The target was a sterol-binding protein from Alphaproteobacteria.

Target sequence: MSLDSIAAKIGERVAGAGFDKSVKFDLGEAGVIVIDGATVSTNNADADCTISMSKDDFESLVSGELDPTAAFMQGKMKVDGDMSAAMALSQVL

Starting minibinder sequence: PLNLESLPYAEQVALFILSPRIALNPGEDSVRSVTRSLSGFPAAEEIADHAERQRRSPEPREAWRRVRERLRAQ

This is the structural model for those sequences.
Amino acid sequence: MSLDSIAAKIGERVAGAGFDKSVKFDLGEAGVIVIDGATVSTNNADADCTISMSKDDFESLVSGELDPTAAFMQGKMKVDGDMSAAMALSQVL
Amino acid sequence: PLNLESLPYAEQVALFILSPRIALNPGEDSVRSVTRSLSGFPAAEEIADHAERQRRSPEPREAWRRVRERLRAQ
């Protein structure tokens, strides 16, 4: 699944949801996905919360091949900024 | 009502990634994998019930309902 198609699906989920924070998935050289309120883009920007991981780990986490608790404890997923923004996003997806 | 921000931080981070798993693929594969990931959480069923009630889109909502049912059946 491409970053553009992931961004589009996330956009469908956040549309009209009242999300008013920003969250960035930072996949390094593979790019970013920034969710800012109802706007989702692949253009890098600052966000209230940044979740960093490799693209391979992101794909494994989303597919279910990689357990997210294990990934966090192993340092594969790093969280910077306001975790409440990430939790707010998770409640609308 | 469940307060997600009161969960241990590692559980909050895990829950954050489980939501896009469902959002991107609300099918049975994701239902199974999310159920597996949540099974170790003390409040797993309450978390899935909360997630079901919070979703406005029918596909993620149904997926979270199935997660809740699988957790209850354990």
């Amino acid at each position: 699944m491409s970053l553009d198609s992931i961004a589009a699906k996330i956009g469908e989920r956040v549309a009209g949801a009242g999300f008013d924070k920003s969250v960035k998935f930072d996949l390094g050289e593979a790019g970013v996905i920034v969710i800012d309120g109802a706007t989702v883009s692949t253009n890098n920007a600052d966000a209230d919360c940044t979740i960093s991981m490799s693209k391979d780990d992101f794909e494994s986490l989303v597919s279910g091949e990689l357990d997210p608790t294990a990934a966090f404890m192993q340092g594969k997923m790093k969280v910077d900024g306001d975790m409440s923004a990430a939790m707010a996003l998770s409640q609308v997806l | 009502p469940l307060n997600l921000e009161s969960l241990p931080y590692a559980e909050q981070v895990a829950l954050f990634i489980l939501s896009p798993r469902i959002a991107l693929n609300p099918g049975e594969d994701s239902v199974r994998s999310v159920t597996r990931s949540l099974s170790g959480f003390p409040a797993a069923e309450e978390i899935a019930d909360h997630a079901e009630r919070q979703r406005r889109s029918p596909e993620p909502r149904e997926a979270w309902r199935r997660v809740r049912e699988r957790l209850r059946a354990q």

All structures and binding changes here were computed by scoring predicted interfaces, and none was measured.

Trial 1 made S19A+S57D in the binder. S19, in the first helix, had hydrogen-bonded to the backbone of target S90 and rested against S90 and L93, while loop residue S57 only grazed target R13. The pair was superior by the score and became the working design. A19 kept both neighbors without the hydrogen bond, and D57 formed a salt bridge with R13. That charge pairing was a plausible source of the gain, though neither edit was tested alone.

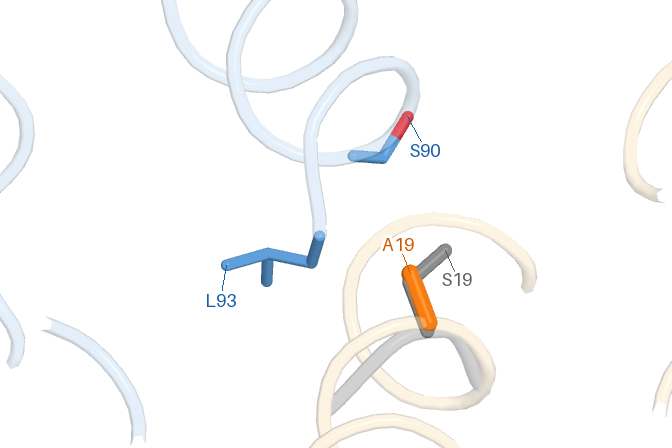
S19A beside target S90 and L93, with the old side chain gray, the new one orange and target residues blue. Only one of the repeated predictions is pictured each time, with dashes for its possible hydrogen bonds; the text follows the consensus of the predictions, so the two can differ.

Trial 2 tried Y9L, replacing a first-helix tyrosine that lay against target F72 and M83. The calculation favored it, and it joined the working design. L9 kept both partners, while binder Q12 gained target M83 and binder V13 lost target V79. A compact, fully nonpolar side chain may have suited this greasy patch better.

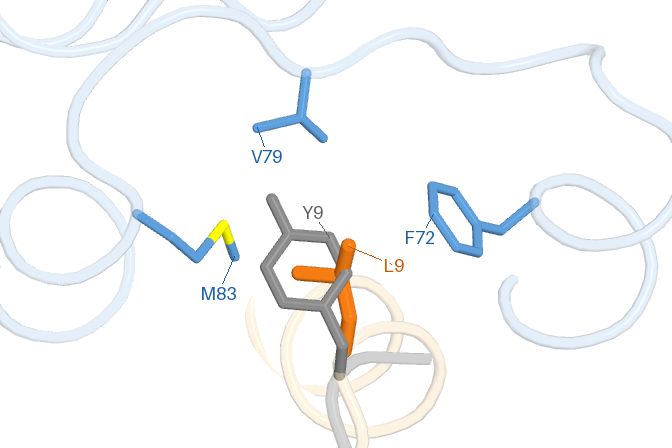
Y9L with target F72, V79 and M83.

Trial 3 changed adjacent loop residues with R55Q+R56P. R55 had hydrogen-bonded to the backbone of target S90 and lain along Q91 and L93; R56 had bonded to the backbone of target A15 and touched A17. The result was far inferior by the score and was dropped. No reliable bound arrangement emerged. Losing the arginines' backbone bonds, or stiffening the loop with proline, could have been responsible.

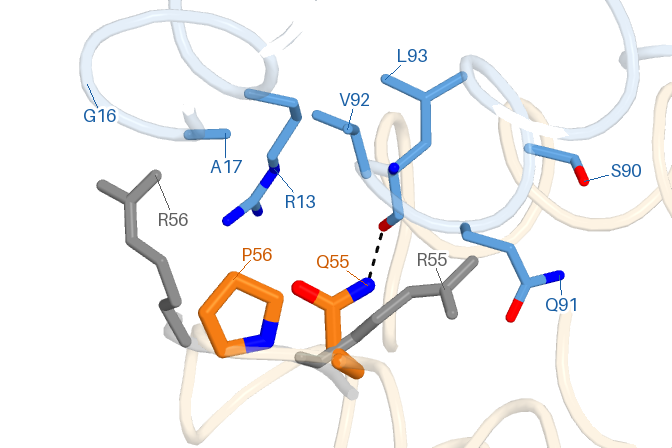
R55Q+R56P with target R13, G16, A17 and S90 through L93.

In trial 4, A19H replaced the alanine sitting against target S90 and L93. It was predicted to be highly damaging, so alanine stayed. H19 hydrogen-bonded to the S90 backbone but lost L93, and binder F16 picked up target L89. The ring was probably too bulky for a site that had accommodated serine and alanine.

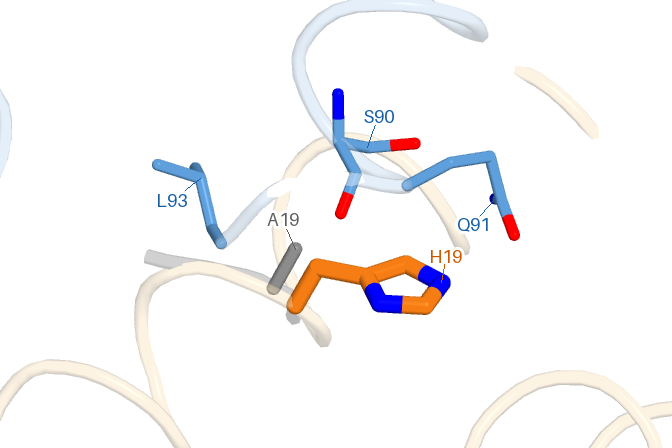
A19H with target S90, Q91 and L93.

Trial 5 tested R36L in the second helix, where arginine merely brushed target G64. The edit was predicted to be tolerated, with no real gain, and was not kept. L36 had no consistent target partner, suggesting that this position contributed little.

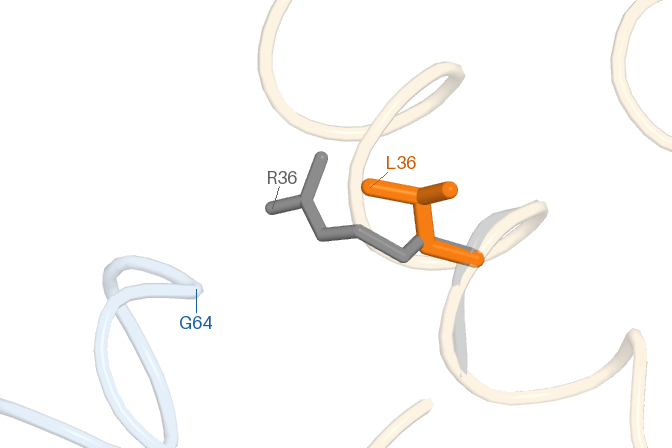
R36L near target G64.

Trial 6 combined E5D+A23Y. Loop residue E5 had skimmed target S84. A23, in the first helix, had touched target R13 and L93 and hydrogen-bonded to R13 through its own backbone. The pair was about level by the score and was set aside. D5 settled against S84, and Y23 reached target K9 and bonded to its backbone, but the bond to R13 disappeared. Binder A19, L24 and R55 lost target L93, V62 and Q91 respectively, and binder R56 approached the like-charged R13. Gains and losses may have canceled.

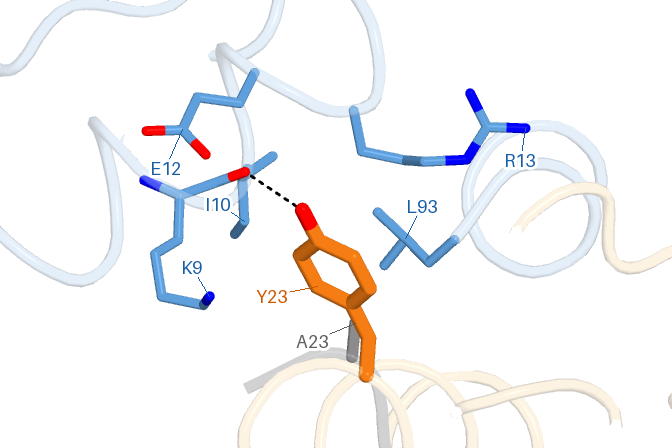
A23Y with target K9, I10, E12, R13 and L93.

Trial 7 introduced R21P+R36V. From the first helix, R21 had hydrogen-bonded to the backbones of target L61 and L66 and touched V62 and G64; R36 was marginal, near G64. The calculation strongly disfavored the pair, which was discarded. P21 touched only L61, V36 grazed target D67, and binder L9 and A10 came away from target F72. Proline cannot donate those bonds and tends to distort helices, making it the likelier culprit.

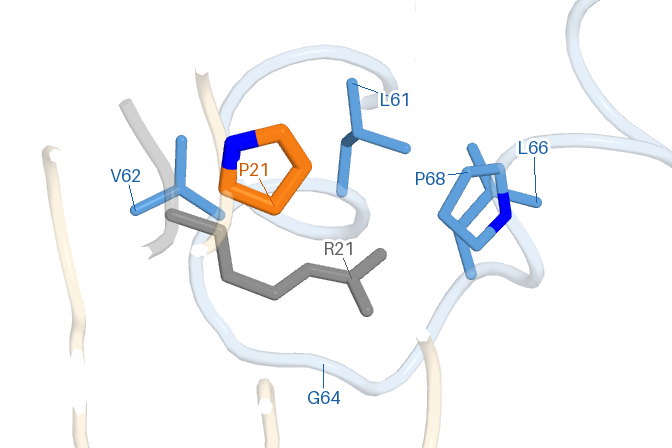
R21P with target L61, V62, G64, L66 and P68.

Trial 8 paired L18S+R36K, changing a first-helix leucine that covered target P68 and the arginine skirting target G64. This was predicted to be very damaging and was not adopted. Neither new residue held a lasting contact. Binder R21 gained bonds to the backbones of target V62 and S63, but binder L9 and V13 lost target M83, and A10 lost F72. Removing the nonpolar cover from P68 may have unseated the helix, though L18S was not isolated.

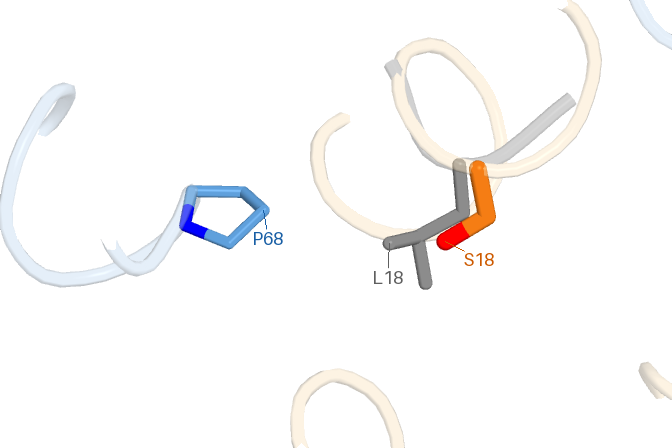
L18S beside target P68.

Trial 9 made H50L+R55A. H50, in the third helix, had lightly touched target Q91, and R55 had engaged target S90, Q91 and L93. The design was far inferior by the score and went no further. The complex could not be modelled with confidence. As in trial 3, R55 had gone, which hinted at its importance without proving it.

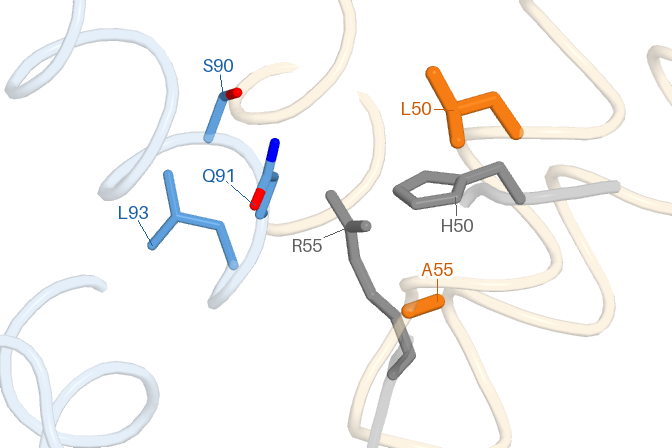
H50L+R55A with target S90, Q91 and L93.

Trial 10 swapped isomers with I17L, at a first-helix position nestled among target L61, P68 and M77. The calculation disfavored it heavily, and isoleucine was retained. L17 had the same partners, and binder F16 gained target S90, so the contacts did not explain the drop. The site may have needed isoleucine's particular branching.

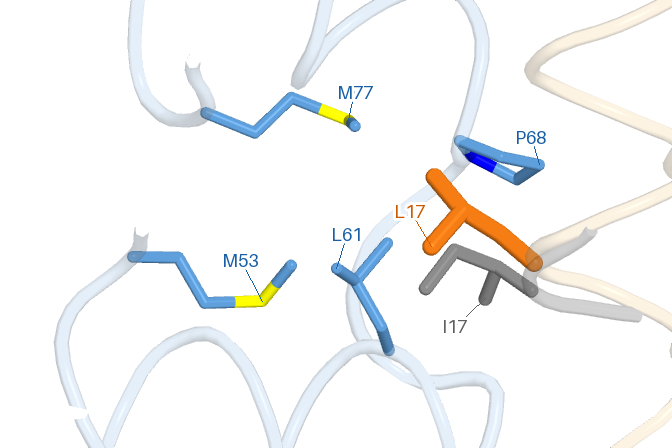
I17L with target M53, L61, P68 and M77.

Trial 11 tried A23Y+L24M. A23 had sat against target R13 and L93, and its helix neighbor L24 against target I6, K9 and V62. The combination was predicted to be severely damaging and was rejected. Y23 added K9 but lost the backbone bond to R13, and M24 traded V62 for target I10. Binder R21 also lost V62. Since A23Y had been tolerated alongside E5D, suspicion fell on the methionine or on the two edits together.

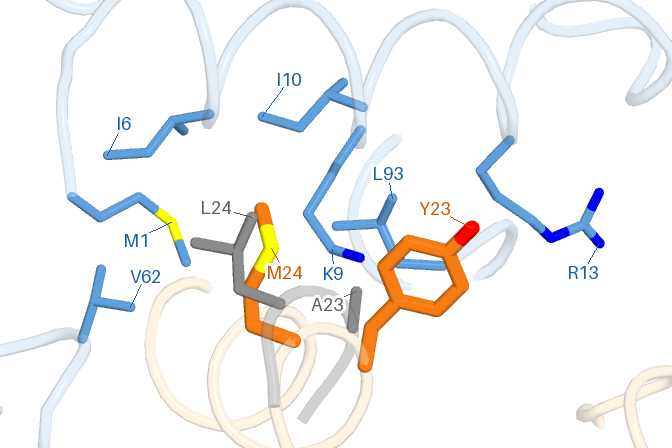
A23Y+L24M with target M1, I6, K9, I10, R13, V62 and L93.

Trial 12 used A23V+F41I, altering the alanine bonded to target R13 and a loop phenylalanine that just reached target T69. It was inferior by the score and was left behind. V23 added target K9 but lost the R13 bond, and I41 made no stable contact. Binder I17 lost target M77 and L18 lost P68, so a shift of the first helix may have cost more than was gained.

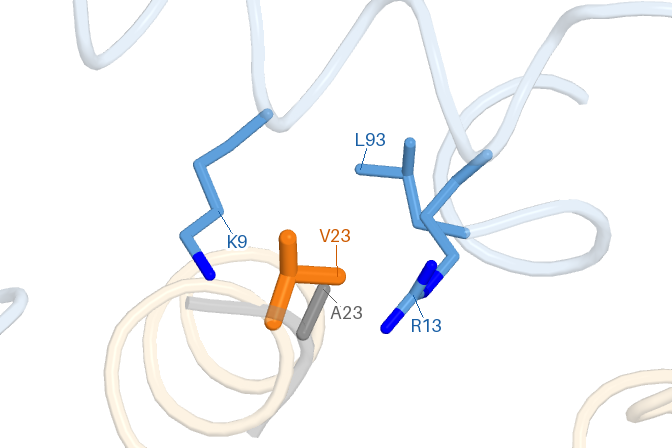
A23V with target K9, R13 and L93.

In trial 13, P60Q replaced a fourth-helix proline that leaned on target R13. The edit was strongly disfavored by the calculation, and proline remained. Q60 bonded to the backbone of target L93 instead, while binder A23 lost L93 and its bond to R13, and R55 lost target Q91. The rigid ring had probably helped to organize this end of the interface.

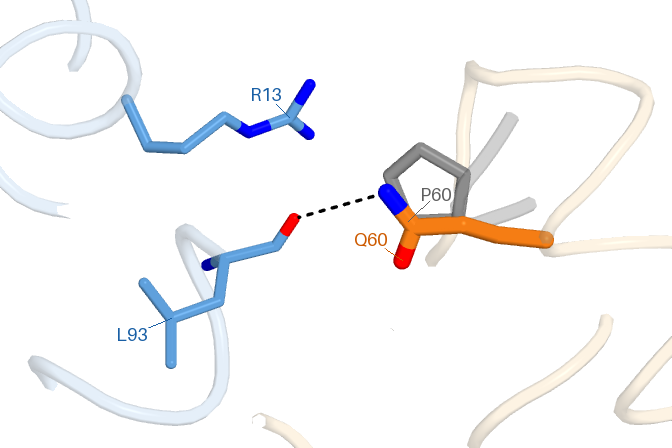
P60Q with target R13 and L93.

Trial 14 brought together Q12W+A23V in the first helix. Q12 had lain across target M83 and M87, and A23 against target R13 and L93. The pair proved far inferior by the score and was abandoned. No trustworthy binding position was found. A23V had still allowed one in trial 12, so crowding by tryptophan was a reasonable, unconfirmed suspect.

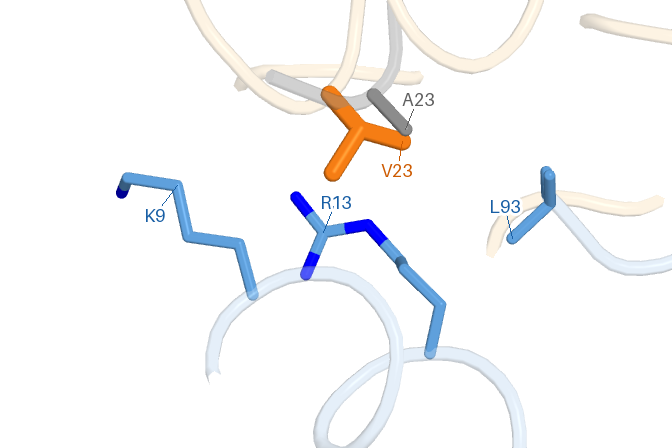
A23V with target K9, R13 and L93.

Trial 15 tested R55W alone, replacing the arginine that bonded to the backbone of target S90 and flanked Q91 and L93. It was predicted to be highly damaging, and R55 stayed. Again the model could not place the binder with confidence. With the glutamine and alanine variants, this suggested a need for arginine's long reach and hydrogen-bonding tip, near the target's negatively charged C-terminus.

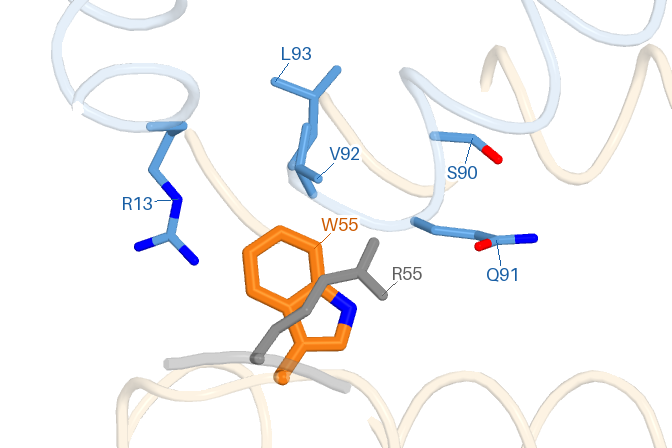
R55W with target R13 and S90 through L93.

Trial 16 made Q54T in the third helix, where glutamine had only fleeting contact with target Q91. The calculation disfavored it, and it was not carried forward. T54 grazed Q91 in the same way, leaving no explanation in the contacts. Threonine's poorer fit in helices may have disturbed neighboring R55.

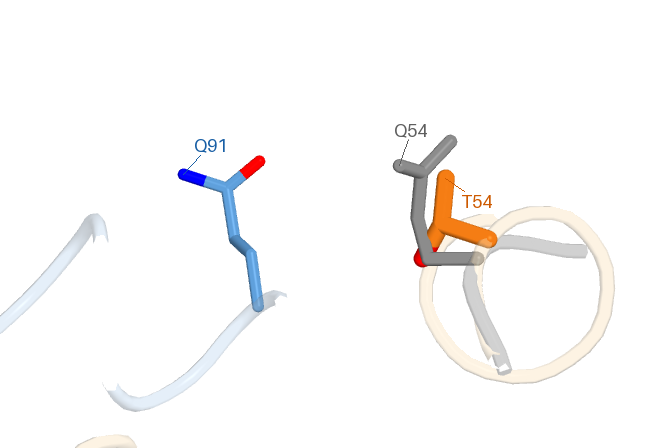
Q54T near target Q91.

Trial 17 applied F16L+P20I to the first helix. F16 had reached target V23, F25, I51 and A86, while P20 touched target L93. The pair was predicted to be advantageous and entered the working design. L16 kept F25 and otherwise turned to target L89 and S90, I20 met F25 and V62, and binder E5 gained target M87. The aliphatic pair may have filled the nonpolar surface more evenly, and removing proline may have regularized the helix; their shares could not be separated.

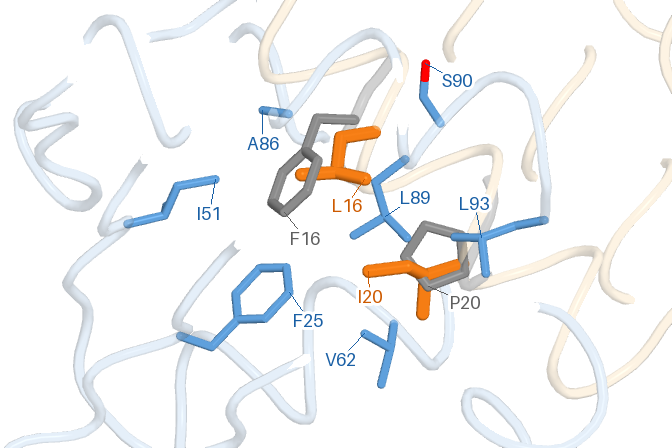
F16L+P20I with target F25, I51, V62, A86, L89, S90 and L93.

Trial 18 tried A10G, removing a first-helix methyl group that rested on target F72. It was predicted to be tolerated but offered no gain, so alanine was kept. G10 hardly reached F72, implying that this small contact mattered little.

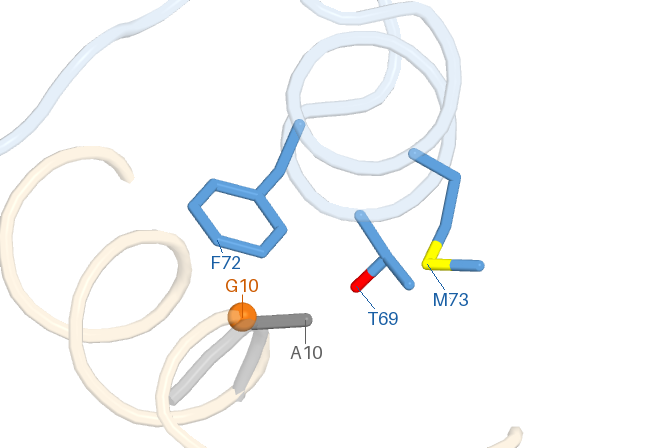
A10G with target T69, F72 and M73.

The best design was the one from trial 17, carrying Y9L+F16L+S19A+P20I+S57D. It was far superior to the start by the score, with a confidently predicted interface.

Final sequence: PLNLESLPLAEQVALLILAIRIALNPGEDSVRSVTRSLSGFPAAEEIADHAERQRRDPEPREAWRRVRERLRAQ

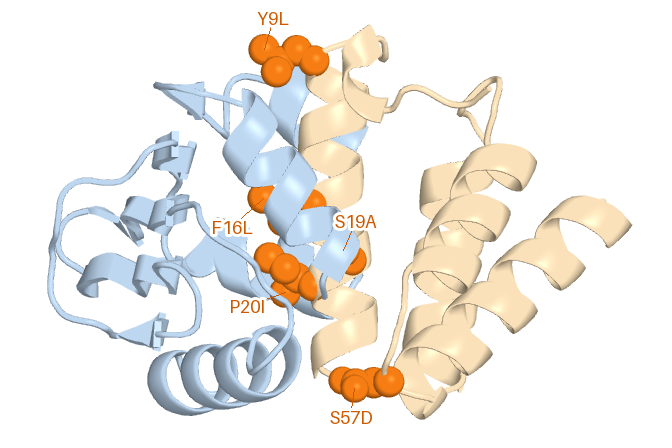
The final complex, with the target pale blue, the binder pale orange and side chains that differ from the start as orange spheres.

Overall, the predictions favored a binder helix presenting aliphatic side chains to the target's nonpolar surface: L9 against F72 and M83, L16 with I20 around F25, I17 specifically among L61, P68 and M77, and probably L18 on P68 and L24 by I6 and V62. Binder position 19 did best when small, and enlarging A23 brought no benefit. Around this core, the preferred designs kept binder R21 and R55 bonded to the target backbone, with D57 and P60 beside target R13. Binder positions 10 and 36 looked permissive. The calculations argued against replacing R55 or P60, putting bulk at 19 or threonine at 54, and, less certainly, proline at 21 or tryptophan at 12. A new hydrogen bond was not enough where it came at the expense of existing packing.